Interviewer: The target is a bacterial lipoyl-binding domain, from a family that carries a lipoyl cofactor on a lysine. The starting design is an antibody Fv, numbered sequentially along each chain.
Target: MAFEFKLPDLGEGLEEGEIVQWLVKEGDAVTEDQPMVKVLTDKAEVEIPSPKAGTITKLHAADGDKVKVGATLVEIDEA
Starting design: VH: EVQLVESGGGLVQPGGSLRLSCAASGFSIRFYIMHWVRQAPGKGLEWVASINPLVPDTYYADSVKGRFTISADTSKNTAYLQMNSLRAEDTAVYYCARAQDDSGYITGLAYWGQGTLVTVSS VL: DIQMTQSPSSLSASVGDRVTITCRASQSINDFLAWYQQKPGKAPKLLIYSADTLQSGVPSRFSGSRSGTDFTLTISSLQPEDFATYYCQQLKSSPYTFGQGTKVEIK
How does it sit?

Designer: VH covers most of the site. In CDR-H1, R30 forms a salt bridge with the target's D33, F31 packs against the target's F5, P49 and P51, and I33 rests on its D9. In CDR-H2, N52 hydrogen-bonds to the backbone of D9, L54 reaches the greasy patch of P8, V46 and I48, and Y59 lies against E12. Y105 in CDR-H3 covers V69. On the VL side, S94 and Y96 of CDR-L3 meet E12. All of this, poses and binding changes alike, is a computational model's prediction; none of it has been observed in an experiment.

Interviewer: Take VH Y105S first. What happens when that CDR-H3 tyrosine becomes a serine?

Designer: Predicted binding is improved, so this mutant becomes the template. Y105 packs on the target's V69, while S105 has no steady contact. In exchange, the side chain of VH Q100 now hydrogen-bonds to the backbone of L7 and D9, and VH I106 packs on D9. My inference is that the smaller side chain lets the rest of the loop settle closer.

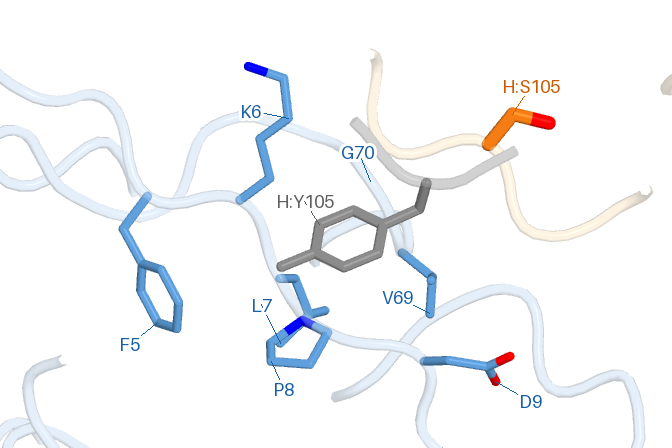
VH Y105S with the old side chain in gray, the new one in orange and the target's F5, K6, L7, P8, D9, V69 and G70 in blue. Each close-up shows one of several predicted models, with close polar atoms joined by dashes; the text goes by what most predictions agree on, which may be fewer bonds.

Interviewer: Now the light chain: VL K92L, in CDR-L3.

Designer: This mutant is inferior to the template by the score, and the template stays. The contacts don't show why: K92 and L92 make the same backbone-to-backbone hydrogen bond with the target's G13. One possible reason is charge, since leucine removes a positive group near a stretch of the target rich in glutamates.

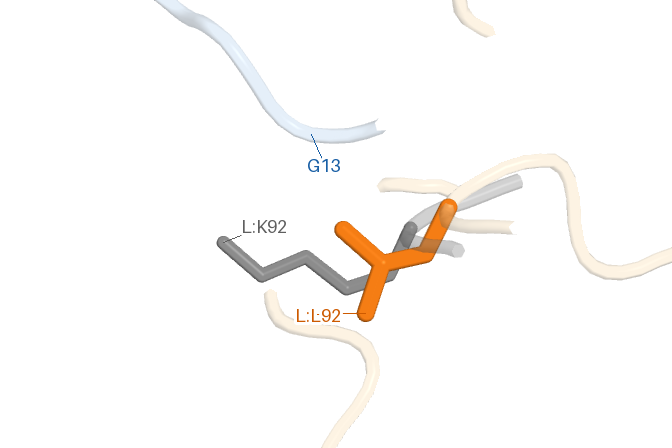
VL K92L beside the target's G13.

Interviewer: And VL F32W, which swaps one aromatic for a larger one in CDR-L1?

Designer: Predicted binding is unchanged, and the mutation is not carried forward. F32 packs on the target's G13 and E15, and W32 does the same. The extra ring area seems to find nothing new to touch in this template.

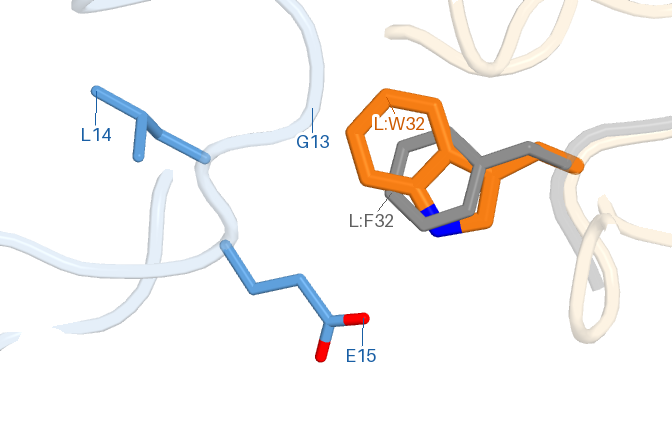
VL F32W with the target's G13, L14 and E15.

Interviewer: What about VH M34I, at the end of CDR-H1?

Designer: The score barely distinguishes this mutant from the template, which is kept. Neither M34 nor I34 has a steady contact with the target. Trading one greasy side chain for another away from the interface would be expected to matter little.

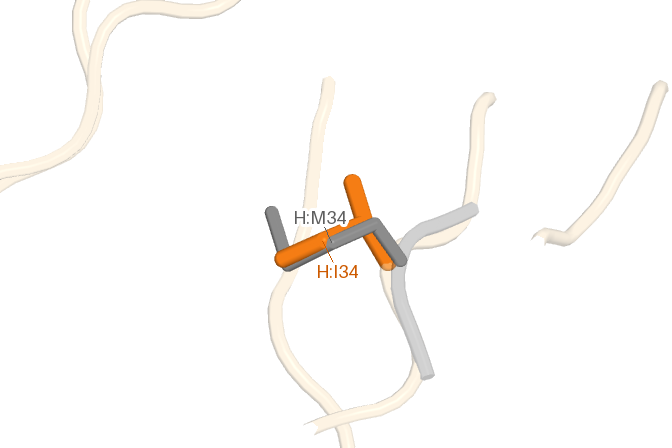
VH M34I, with no target residue close enough to be drawn.

Interviewer: Back to CDR-H2, then, with VH L54V.

Designer: Predicted binding is reduced, so the template still has L54. That leucine packs on the target's P8, V46 and I48; V54 keeps only P8. Its neighbor V55 picks up L10, which apparently doesn't make up for the loss. Valine is greasy too, but shorter, and probably can't fill the same space.

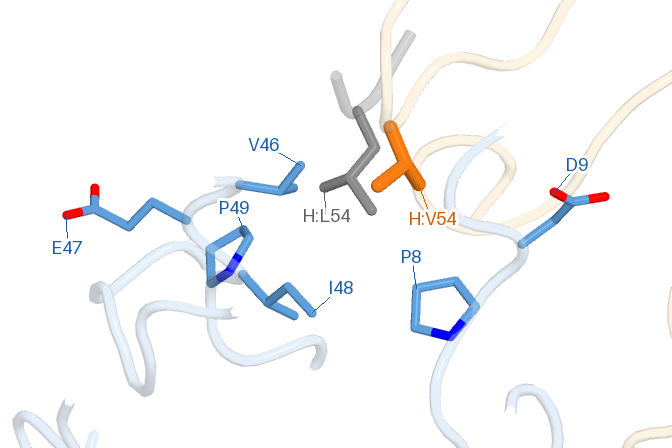
VH L54V with the target's P8, D9, V46, E47, I48 and P49.

Interviewer: Suppose the same position is cut back further, to VH L54A?

Designer: Predicted binding is greatly reduced, and the template stands. The model no longer places this mutant reliably on the target, so there are no new contacts to interpret. Alanine has very little greasy surface to offer P8, V46 and I48, which likely leaves that patch poorly covered.

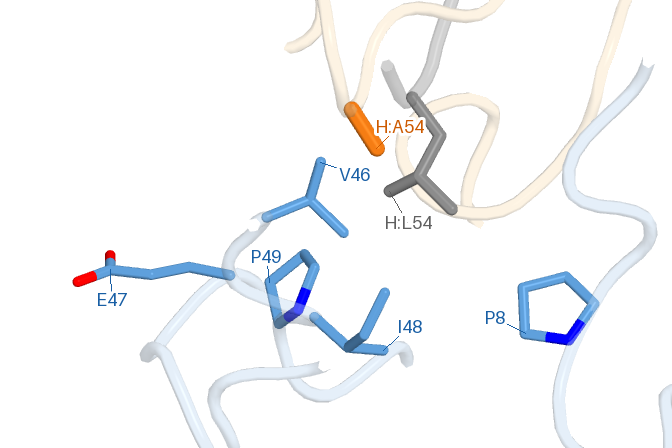
VH L54A with the target's P8, V46, E47, I48 and P49.

Interviewer: Let's move to CDR-H3, where VH G104F puts a large ring in place of a glycine.

Designer: By the score it is inferior, and G104 is retained. The glycine only grazes the target's K6, V69 and G70, yet F104 gains no steady contact of its own. Elsewhere, R30 loses its salt bridge with D33, and Q100 loses its hydrogen bonds to the backbone of L7 and D9. I infer that the bulky ring crowds a spot with little room.

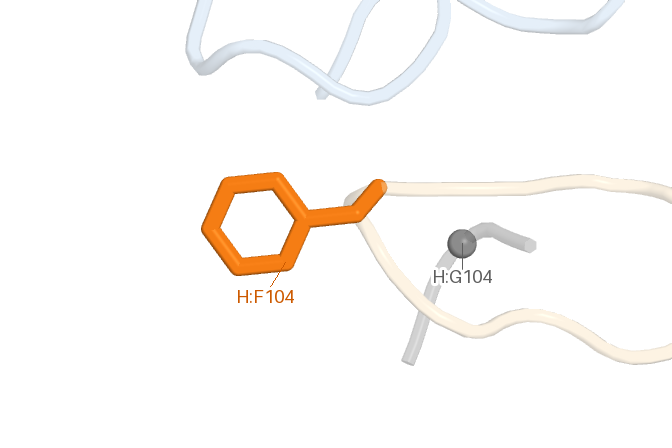
VH G104F, with the old binder laid onto the new pose and no target residue close enough to be drawn.

Interviewer: Position 54 again: VH L54S, a small polar side chain this time.

Designer: This mutant falls far below the template in predicted binding, so L54 remains. As with alanine, the model finds no dependable placement, and contacts can't be compared. Serine is both small and polar, a poor match for the greasy surface that leucine covers.

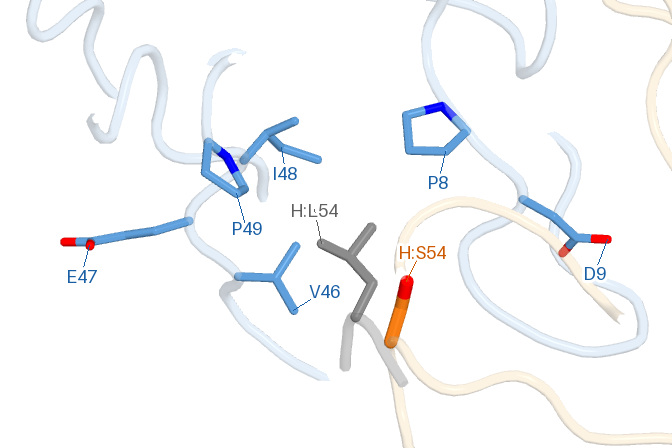
VH L54S with the target's P8, D9, V46, E47, I48 and P49.

Interviewer: The next mutant carries two mutations, VH P56G/S103D. How does the pair do?

Designer: It is superior by the score and becomes the new template. The contacts give only a partial account. Position 56 in CDR-H2 has no steady contact before or after, and position 103 in CDR-H3 just brushes the target's K6 and G70 either way. VH V55 now packs on V46, but Q100 loses its bond to the D9 backbone, VL F32 leaves E15, and VL K92 loses its backbone bond with G13. An acidic D103 near the basic K6 may help through charge, but the two mutations can't be separated.

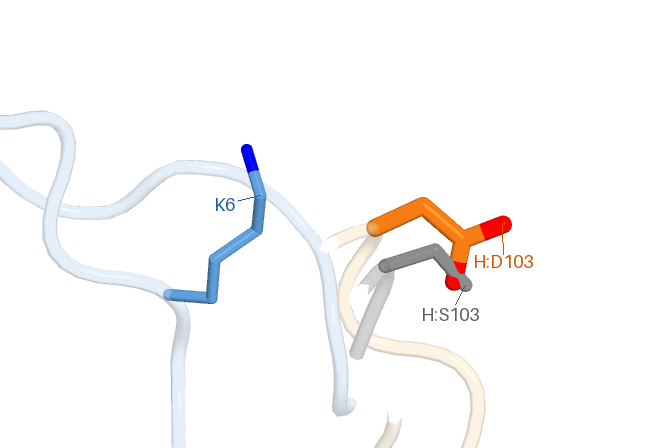
VH S103D beside the target's K6.

Interviewer: And VH I33T, in CDR-H1?

Designer: Predicted binding is improved, and T33 enters the template. I33 packs its greasy side chain on the target's D9; T33 makes a hydrogen bond to it instead. V55 also gains L10, while VL S93 no longer packs on E12. A polar group probably suits an acidic residue better than a greasy one does.

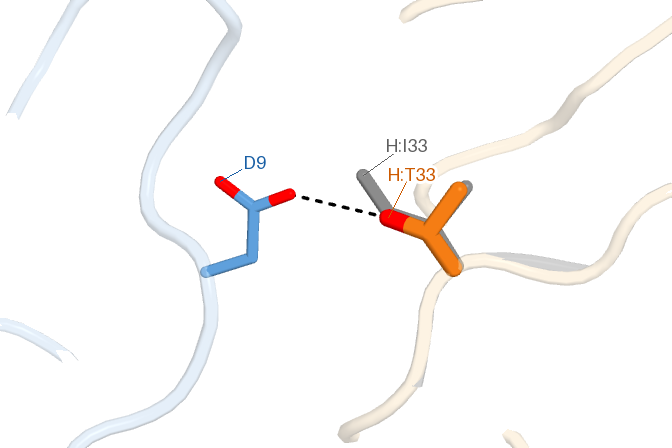
VH I33T with the target's D9.

Interviewer: Another pair: VH Y59V/G104W, one mutation in CDR-H2 and one in CDR-H3.

Designer: Predicted binding drops sharply, and neither mutation is kept. Y59 packs on the target's E12, which V59 hardly reaches. W104 packs on K68, and the backbone of D101 gains a hydrogen bond to K6, but V55 loses L10 and Q100 loses the L7 backbone. The likely cause is lost contact outweighing the new, though the pair doesn't show which mutation does more harm.

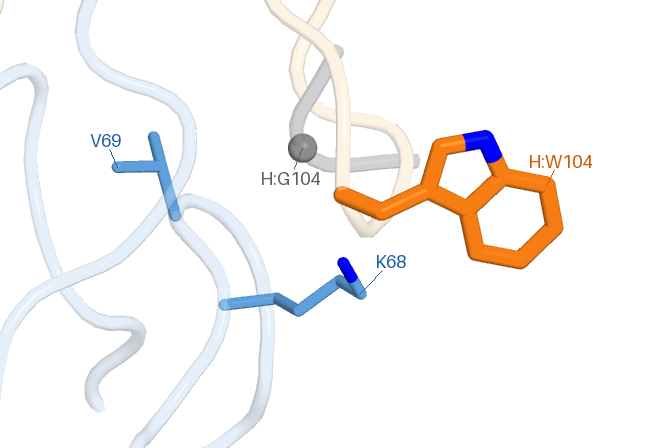
VH G104W with the target's K68 and V69, the old binder laid onto the new pose.

Interviewer: Now a pair across both chains, VH L54Y/VL S93P.

Designer: The mutant is far inferior by the score, so the template is unchanged. In the current template L54 packs on the target's P8 and V46; Y54 packs on P8 and P49, and the whole pose shifts. VH F31 trades F5 and P8 for E32, D33 and S50, and T33 loses its hydrogen bond to D9. At VL 93, serine and proline both only skim E12. Tyrosine's bulk may be what pushes the binder over, but S93P could contribute.

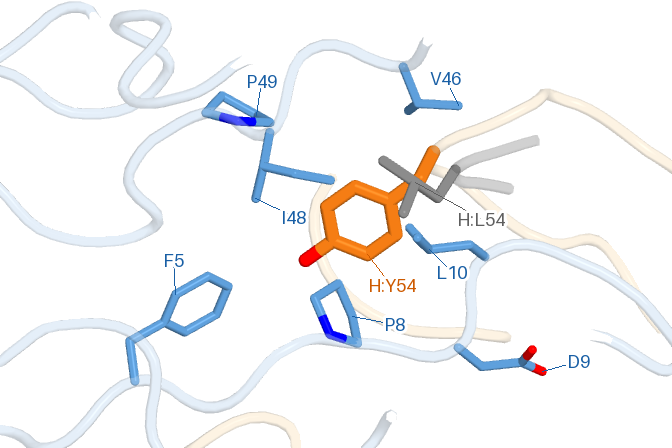
VH L54Y with the target's F5, P8, D9, L10, V46, I48 and P49.

Interviewer: Here is a triple: VH A99N with VL F32W/S93K.

Designer: Predicted binding is improved, and all three mutations join the template. In CDR-H3, A99 has no steady contact, whereas N99 hydrogen-bonds to the target's D9. In this template VL F32 has none either, but W32 packs on G13, L14 and E15 and hydrogen-bonds to E15. VL K93 only grazes E12, as S93 does, while VL Y96 regains its packing there. The new polar contacts to acidic residues plausibly help, but credit can't be divided, and F32W alone made no difference in an earlier template.

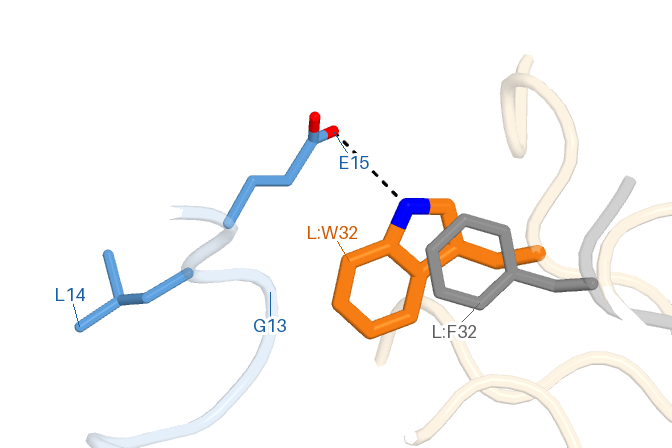
VL F32W with the target's G13, L14 and E15.

Interviewer: What does VH L54I do, keeping the size and changing the shape?

Designer: It reduces predicted binding, and L54 stays. I54 still packs on the target's P8 but loses V46. Nearby, F31 lets go of P8 and V55 lets go of V46. Since isoleucine is just as greasy and as large, the branching of the side chain is the likely difference.

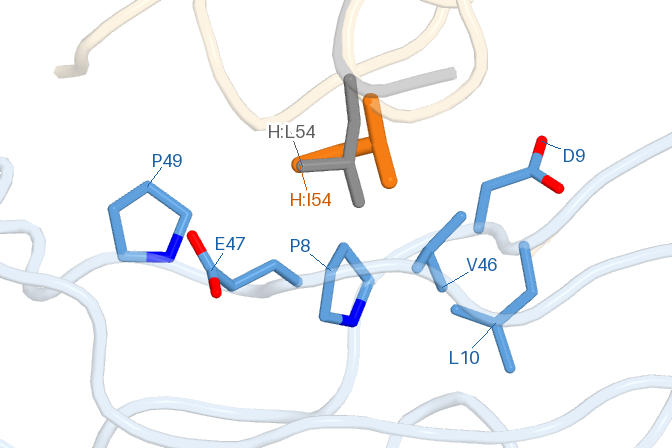
VH L54I with the target's P8, D9, L10, V46, E47 and P49.

Interviewer: And VH T33R/I106K, which brings in two positive charges?

Designer: This mutant is inferior by the score, and the template holds. R33 replaces T33's hydrogen bond to the target's D9 with a salt bridge. But K106 has no steady contact, where I106 packs on D9 and V69; N99 loses D9, Q100 loses the L7 backbone, and VL W32 loses G13. A charged lysine is probably a poor replacement for a greasy side chain beside V69, though R33 may share the blame.

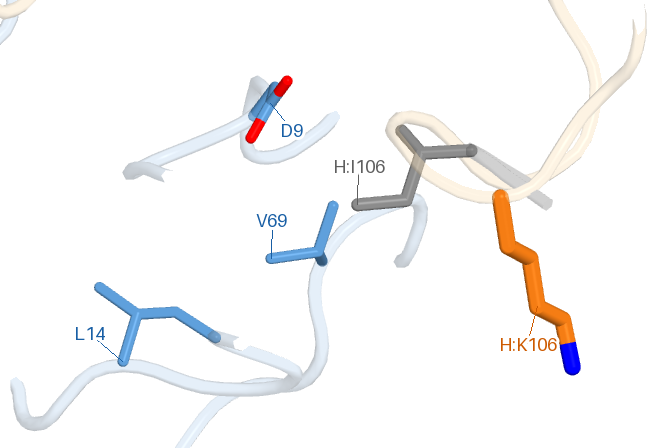
VH I106K with the target's D9, L14 and V69.

Interviewer: So which design stands as the best?

Designer: The triple mutant, VH A99N with VL F32W/S93K, built on the earlier gains. Against the starting design it carries VH I33T, P56G, A99N, S103D and Y105S, and VL F32W and S93K. Its predicted binding is far superior to the start's, and the model is confident of its pose.
Final design: VH: EVQLVESGGGLVQPGGSLRLSCAASGFSIRFYTMHWVRQAPGKGLEWVASINPLVGDTYYADSVKGRFTISADTSKNTAYLQMNSLRAEDTAVYYCARNQDDDGSITGLAYWGQGTLVTVSS VL: DIQMTQSPSSLSASVGDRVTITCRASQSINDWLAWYQQKPGKAPKLLIYSADTLQSGVPSRFSGSRSGTDFTLTISSLQPEDFATYYCQQLKKSPYTFGQGTKVEIK

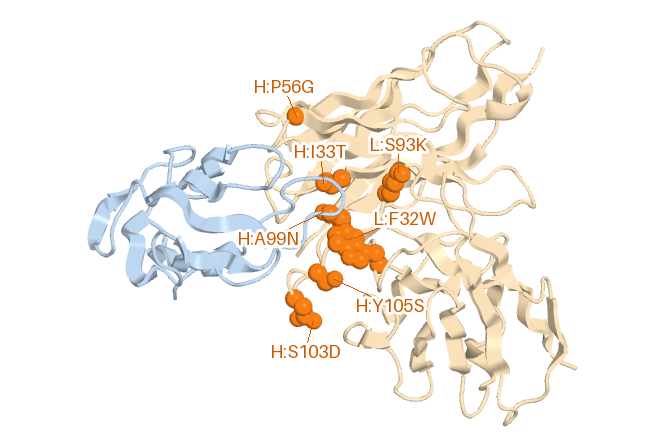
The whole final complex, with the target in pale blue, the binder in pale orange and the side chains that differ from the start as orange spheres.

Interviewer: What does this target want from a binder?

Designer: The predictions favor a greasy center with polar groups around it. VH 54 is the clearest case: it wants leucine, over the target's P8 and V46. Valine and isoleucine are inferior, alanine and serine far more so, and tyrosine fails badly in a pair. VH F31 and V55 extend that greasy contact.

Around D9, polar side chains do well. T33 beats isoleucine on its own, N52 bonds to the D9 backbone, and N99 arrives in a successful triple. Arginine at 33 is unproven, because it was tested only alongside I106K. That same pair makes it sensible to keep I106 greasy against V69.

In CDR-H3, the predictions favor a small residue at 105, where serine beats tyrosine, and glycine at 104, where phenylalanine is inferior and tryptophan fails in a pair. Q100 is worth keeping for its bond to the L7 backbone.

At the edges, R30 pairs with D33, while VH Y59 and VL S94 and Y96 hold E12. VL 32 can take tryptophan to reach G13, L14 and E15, though its benefit appears only in company. VL K92 is better left alone, for reasons the contacts don't reveal. Above all, avoid shrinking L54 or crowding G104.